Client: The surface my binder covers takes in a helix, strands and loops of a SnoaL-like domain-containing protein from Flavobacteriaceae. The binder is a helical miniprotein of 89 residues.

The target sequence: MEDFKKIWNDWCESWTITNNTEREQELQKFIAEDFKYTDPLQAVNGRAQISDYIGQFQEQFPGTTFVPTKILSHHDRYLIKWDMLNEKNEVVDDGTSFALVEDNRLKDITGFFDVENYPNL

The starting design: MSKKDDDDDKKRRRKYRKAAEKALEELEERIEELEEGGDDEELVDDLRKAYEAMREALDNAGDDILKILFLLLRAKRIFKFIDRKRKNQ

The two are predicted to dock like this:
């Protein structure tokens, strides 16, 4: 659990690194080479693609951070509830991620957050 | 990229562009309601700047479906913020 909390903290911090090359270098320390990331907006594979996706997210949501609020786990499987904070450290959304760990590296992250009930379209 | 993937992207782009246009129309209406209600003028000004920035971003998104989806998510965040502020009053 403590090892995963550090990995997840490093993952969340990577979403604040604005230089794409620096971000990819930090990510490679704790994500697998064949890392998969999926959320309601995008599905990407590998370290370069996830770094680029994070950069695109930052262009739209500058100064955003993610803070875990609850972590459940068993058998190298992790469920993380998190808050999304804006640049003023106000909670503006929340979500849940499922993570797989292999060889002490994040192997797969699937994020869940609500995009369909908004607006009444 | 296969022809099927191109057709699916075109369909998704059209769908989400329509949704983004509608979301921006609704956002403008809610900003007007806040302005008419005599709410915080600085908040109303900030929301109008955000609206104009999102309108420009939608016009500039072109065929980029991810940028359109980000706009929908930004609109959702603003509607949630407005709803939370009204409940706290």
């Amino acid at each position: 659990m403590e090892d995963f909390k550090k990995i997840w903290n490093d993952w969340c911090e990577s979403w604040t690194i604005t230089n794409n090359t620096e971000r990819e270098q930090e990510l490679q320390k704790f994500i697998a080479e064949d890392f998969k990331y999926t959320d309601p907006l995008q599905a990407v594979n590998g370290r370069a693609q996830i770094s680029d996706y994070i950069g695109q997210f930052q262009e739209q949501f500058p100064g955003t951070t993610f803070v875990p609020t609850k972590i459940l786990s068993h058998h190298d499987r992790y469920l993380i509830k998190w808050d999304m904070l804006n640049e003023k450290n106000e909670v503006v959304d929340d979500g849940t991620s499922f993570a797989l760990v292999e060889d002490n590296r994040l192997k797969d992250i699937t994020g869940f957050f609500d995009v369909e009930n908004y607006p009444n379209l | 990229m296969s022809k099927k993937d191109d057709d699916d992207d075109k369909k998704r782009r059209r769908k989400y562009r329509k949704a983004a246009e509608k979301a921006l129309e609704e956002l403008e209406e809610r900003i007007e309601e806040l302005e008419e209600g005599g709410d915080d003028e600085e908040l109303v000004d900030d929301l109008r700047k955000a609206y104009e920035a999102m309108r420009e971003a939608l016009d500039n998104a072109g065929d980029d479906i991810l940028k359109i989806l980000f706009l929908l998510l930004r609109a959702k965040r603003i509607f949630k913020f407005i709803d939370r502020k009204r409940k706290n009053q």

Consultant: All structures and outcomes here are computed predictions, untested by experiment. At the start, the binder's third helix supplies most of the interface. Its Leu66, Leu69, Phe70 and Leu73 cover a largely hydrophobic patch that includes target Leu41, Tyr53, Phe57, Phe61 and Phe113, while its Lys76 and Lys80 form salt bridges with target Asp93. Each mutant is compared with the working design, meaning the best so far.

Client: How does A75D look for binding?

Consultant: Poor; predicted binding deteriorates. Ala75, on the third helix, only grazes target Tyr118, and with aspartate there the binder has no reliable placement. A charge may be costly beside that ring, and aspartate also suits a helix less well than alanine.

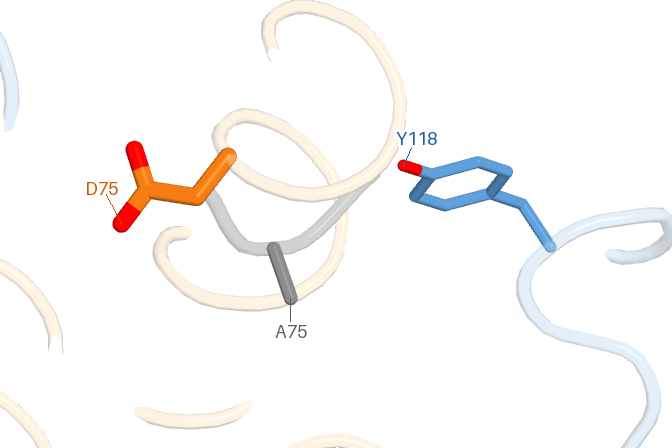
A75D laid onto the earlier pose, with the old side chain gray, the new one orange and target Tyr118 blue. Throughout, dashed lines are the polar contacts of just the one model drawn; the text counts only contacts that most of the models share.

Client: In which direction does L66I shift affinity?

Consultant: Downward; predicted affinity drops. Binder Leu66 rests against target Leu41 and Tyr53, whereas the mutant cannot be positioned with confidence. Isoleucine is similarly hydrophobic but branches nearer the backbone, so shape is the probable problem.

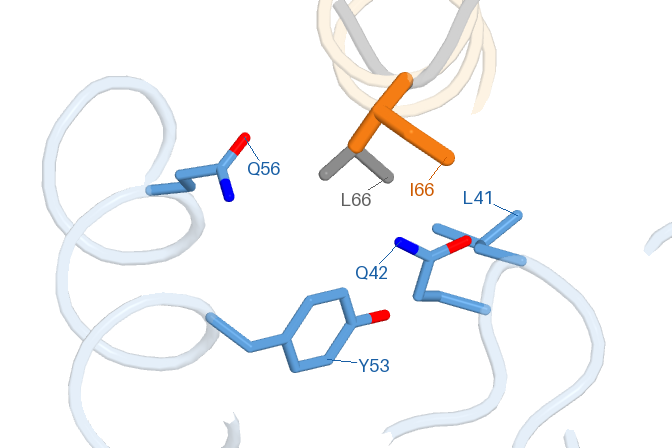
L66I with target Leu41, Gln42, Tyr53 and Gln56.

Client: Is binding preserved in the R77L mutant?

Consultant: Preserved and greatly improved, by prediction. On the third helix, Arg77 lies against target Val92, while leucine reaches Met84 and Asp93 as well. A compact nonpolar side chain plausibly suits the methionine and valine better.

The whole binder also shifts. Its first-helix Lys15, Tyr16 and Ala19 settle onto target Pro119, while its Leu66, Leu73 and Lys76 leave target Leu41, Phe113 and Tyr118, respectively. This becomes the working design.

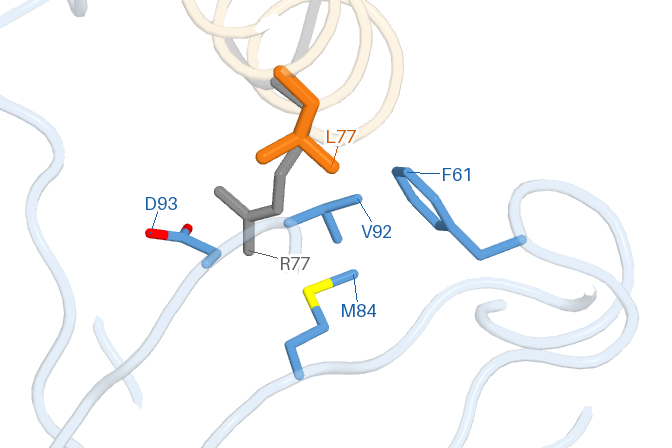
R77L with target Phe61, Met84, Val92 and Asp93.

Client: Would K15R/F70R/R84G make the binder better?

Consultant: Probably not; it looks far worse, with no dependable predicted pose. In the working design, Lys15 meets target Pro119 and the Asn120 backbone, Phe70 sits among target Leu41, Tyr53, Phe57 and Phe61, and Arg84 hydrogen-bonds to the backbone of target Val91. Putting a charge into that hydrophobic patch is a reasonable suspect, but glycine could also loosen the helix, and the replacements cannot be judged separately.

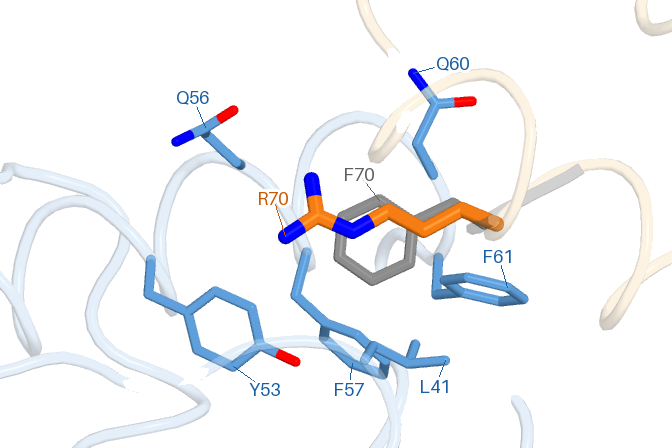
F70R laid onto the earlier pose, with target Leu41, Tyr53, Gln56, Phe57, Gln60 and Phe61.

Client: How's binding affected by D5L?

Consultant: It isn't, really, in the prediction. Neither aspartate nor leucine at this early first-helix position keeps contact with the target, so Asp5 stays.

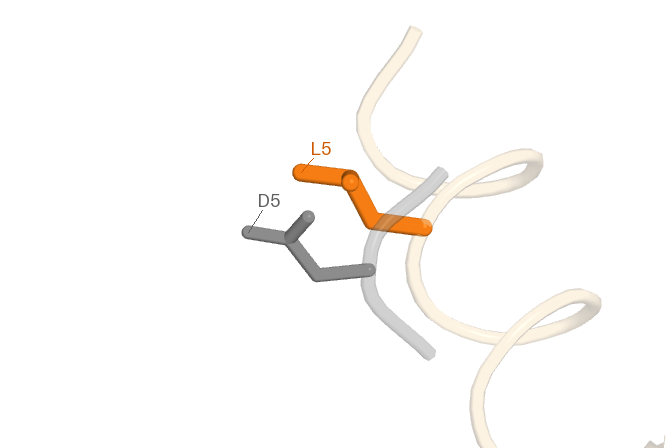
D5L, with no target residue close enough to draw.

Client: Estimate whether L71I improves, impairs or maintains binding.

Consultant: It is expected to improve it. Leu71 on the third helix has no lasting contact, but isoleucine leans on target Gln60, perhaps because its branching fits better there. Binder Glu42 and Asp46 gain salt bridges to target Lys88, as does binder Lys67 to target Glu59.

In exchange, binder Phe70 leaves target Phe61, the binder's Leu72 backbone loses its hydrogen bond to target Asn117, and binder Lys76 releases target Asp93. L71I joins R77L in the working design.

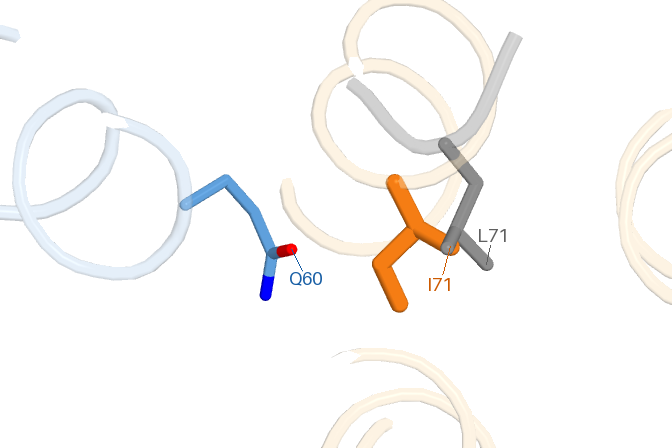
L71I with target Gln60.

Client: How does E26V/I68V/F81L look for binding?

Consultant: Unremarkable, with predicted binding about the same. Binder positions 26 and 68, on the first and third helices, have no persistent contact before or after. Binder Phe81 rests on target Glu90 and leucine does not, which suggests that contact is dispensable. None of these is kept.

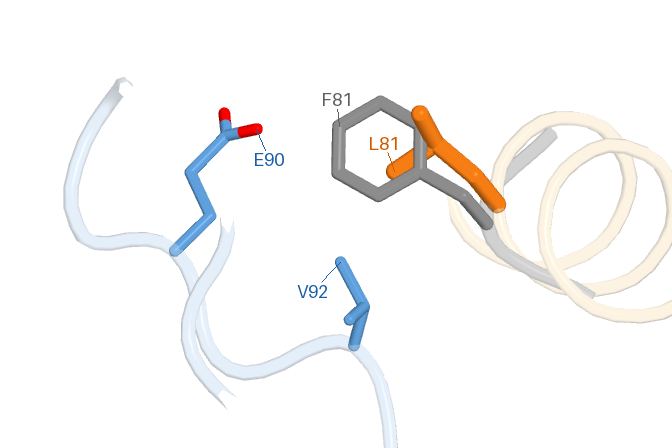
F81L with target Glu90 and Val92.

Client: Which way does M1S move affinity?

Consultant: Neither way; computed affinity is essentially unchanged. The binder's first residue, in a loop, does not engage the target as methionine or serine, and the working design stands.

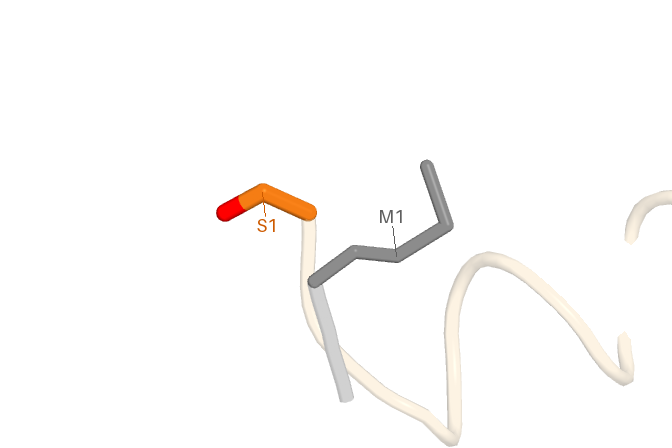
M1S, with no target residue nearby.

Client: Does binding survive in the E41P mutant?

Consultant: Yes, it is predicted to be essentially preserved. This second-helix position has no stable target contact either way. Proline can disrupt a helix, but may be tolerated near the start of one. The binder keeps Glu41.

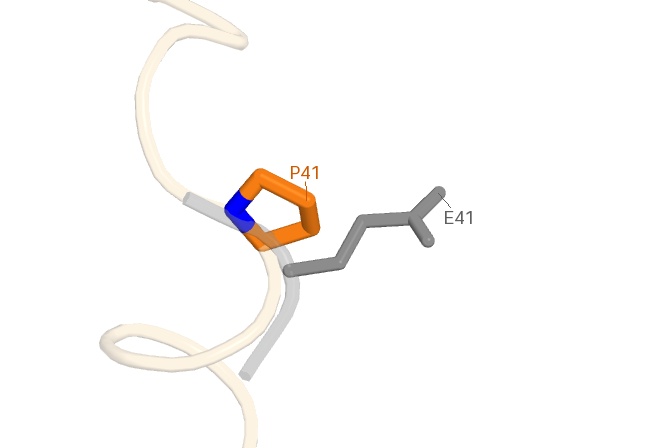
E41P, with no target residue in range.

Client: Would K15L/D46Y/L72F give a better binder?

Consultant: Probably not; the prediction is worse. Binder Lys15 lies on target Pro119, whereas leucine only skims Pro119 and Asn120. Binder Tyr46 rests against target Glu87 and Lys88 but gives up aspartate's salt bridge. On the third helix, Phe72 adds target Pro119 to leucine's contact with Tyr118.

The salt bridges from binder Glu42 and Lys67 also disappear, as does the hydrogen bond from the binder's Leu73 backbone to target Tyr118. Lost charge pairing may outweigh the added packing, though no single replacement can be blamed.

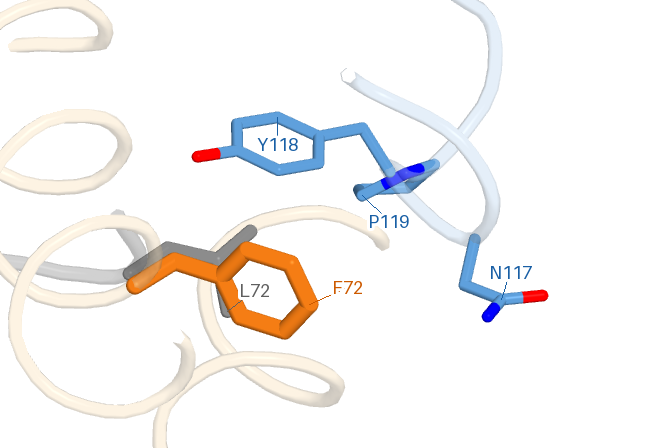
L72F with target Asn117, Tyr118 and Pro119.

Client: How's binding affected by G37A/F70L/L73R?

Consultant: Positively, according to the prediction. Binder Arg73 keeps leucine's packing against target Phe61, Phe113 and Tyr118, adds Met84 and forms a salt bridge with Asp93, though the backbone hydrogen bond to Tyr118 goes. Arginine may suit this spot because its long stem can lie along nonpolar groups while its tip reaches the acid. Binder Leu70 retains target Gln56, Phe57 and Gln60 but lets go of Leu41 and Tyr53. First-helix position 37 has no regular contact either way.

Elsewhere, binder Lys15 and Tyr16 gain contacts with target Asn120, and binder Leu72 with target Pro119, while binder Lys67 and Leu69 part from target Glu59 and Tyr118, respectively. The credit belongs to the set, and all three enter the working design.

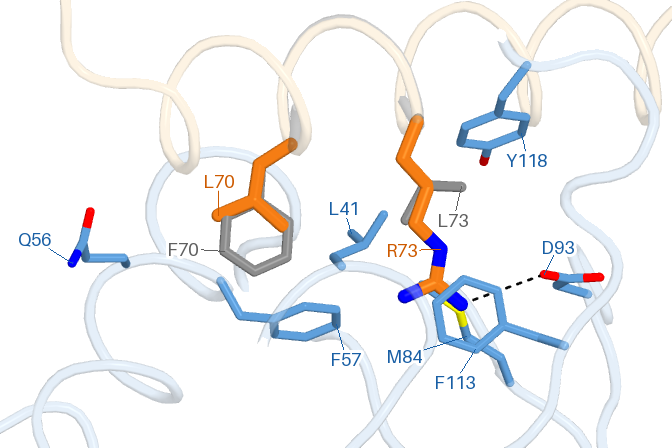
L73R and F70L with target Leu41, Gln56, Phe57, Met84, Asp93, Phe113 and Tyr118.

Client: Does E32D improve, impair or maintain binding?

Consultant: It is expected to maintain it. Neither acid at this first-helix position holds onto the target. Binder Tyr16 stops packing against target Asn120 at no evident cost, and the replacement is not adopted.

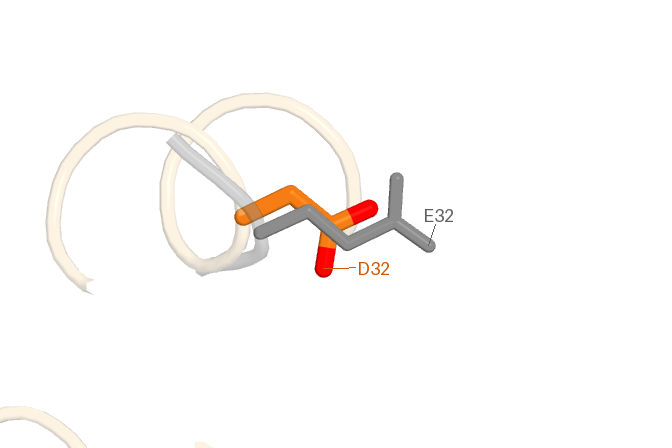
E32D, with no target residue close by.

Client: How does R17K look?

Consultant: Unremarkable; modelled binding stays level. One positive side chain replaces another on the first helix, neither with a sustained target contact, so Arg17 remains.

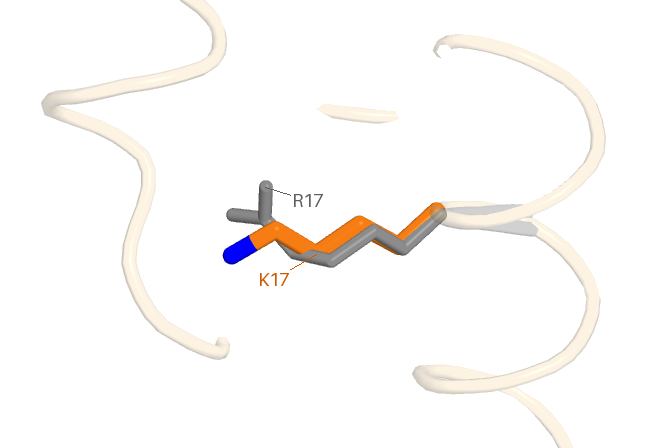
R17K, with no target residue near enough to show.

Client: Predict the direction in which Y16K/I71L/R73L shifts affinity.

Consultant: Downward; affinity is expected to drop. Binder Tyr16 spreads over target Pro119, Asn120 and Leu121 and hydrogen-bonds to the Asn120 backbone, whereas lysine merely brushes Leu121. Binder Leu71 hardly reaches target Gln60, and Leu73 keeps only target Phe61, losing the Asp93 salt bridge.

Binder Lys15 and Ala19 also come off target Pro119. New contacts from binder Leu70 to target Leu41 and binder Lys76 to target Asp114 apparently do not compensate. This fits the earlier gains involving positions 71 and 73, without isolating either.

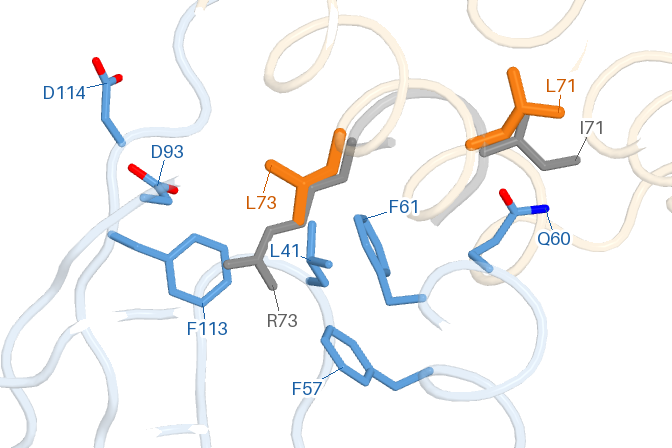
R73L and I71L with target Leu41, Phe57, Gln60, Phe61, Asp93, Phe113 and Asp114.

Client: Is binding preserved with F79I?

Consultant: Yes, essentially, as modelled. Third-helix Phe79 touches target Tyr118 and Pro119 in the starting design, but has no consistent contact in the working design, and isoleucine makes none either. Binder Glu42 loses target Lys88 and binder Leu72 loses target Pro119, with little apparent effect. Phe79 stays.

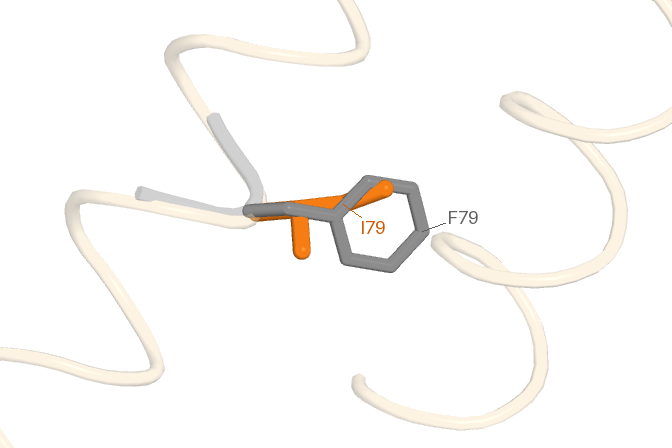
F79I, with no target residue within drawing range.

Client: Would K76R make the binder better?

Consultant: Probably not; predicted binding looks unchanged. Both residues at this third-helix position hydrogen-bond to the backbone of target Asn117 and lie against Tyr118. Arginine loses the packing against Asn117, while binder Lys67 regains its salt bridge to target Glu59. Lys76 is retained.

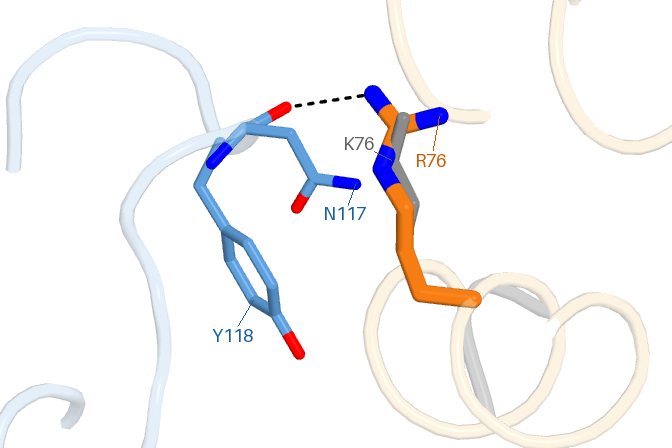
K76R with target Asn117 and Tyr118.

Client: Which design comes out best overall?

Consultant: The one carrying G37A/F70L/L71I/L73R/R77L. It is predicted to bind far better than the starting design, with a confidently modelled interface.

Its sequence: MSKKDDDDDKKRRRKYRKAAEKALEELEERIEELEEAGDDEELVDDLRKAYEAMREALDNAGDDILKILLILRRAKLIFKFIDRKRKNQ

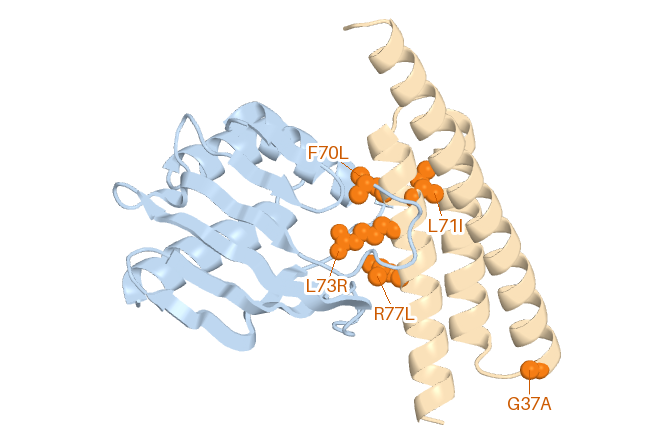
The whole final complex, with the target pale blue, the binder pale orange and the side chains that differ from the start as orange spheres.

Client: What does this target want from a binder?

Consultant: The predictions favor an interface carried by the third helix. The clearest preferences, each from a single replacement, are leucine at binder position 77, against target Met84 and its neighbors, and isoleucine at 71, against target Gln60. They also favor leucine at 66, near target Tyr53, and appear to favor a hydrophobic residue at 70, over target Phe57. Arginine at 73, spanning the target's aromatic rings and Asp93, is supported only in combination with other replacements.

Around that core, the favored design sets Lys15, Tyr16 and Ala19 on the target's Pro119 loop, Glu42 and Asp46 opposite target Lys88, and Lys80 opposite target Asp93.

The predictions argue against aspartate at binder position 75 and isoleucine at 66. More tentatively, since the evidence comes from combined replacements, they discourage arginine at 70, glycine at 84, and giving up the contacts of binder Lys15, Tyr16 or Asp46. Replacements away from the interface make little predicted difference.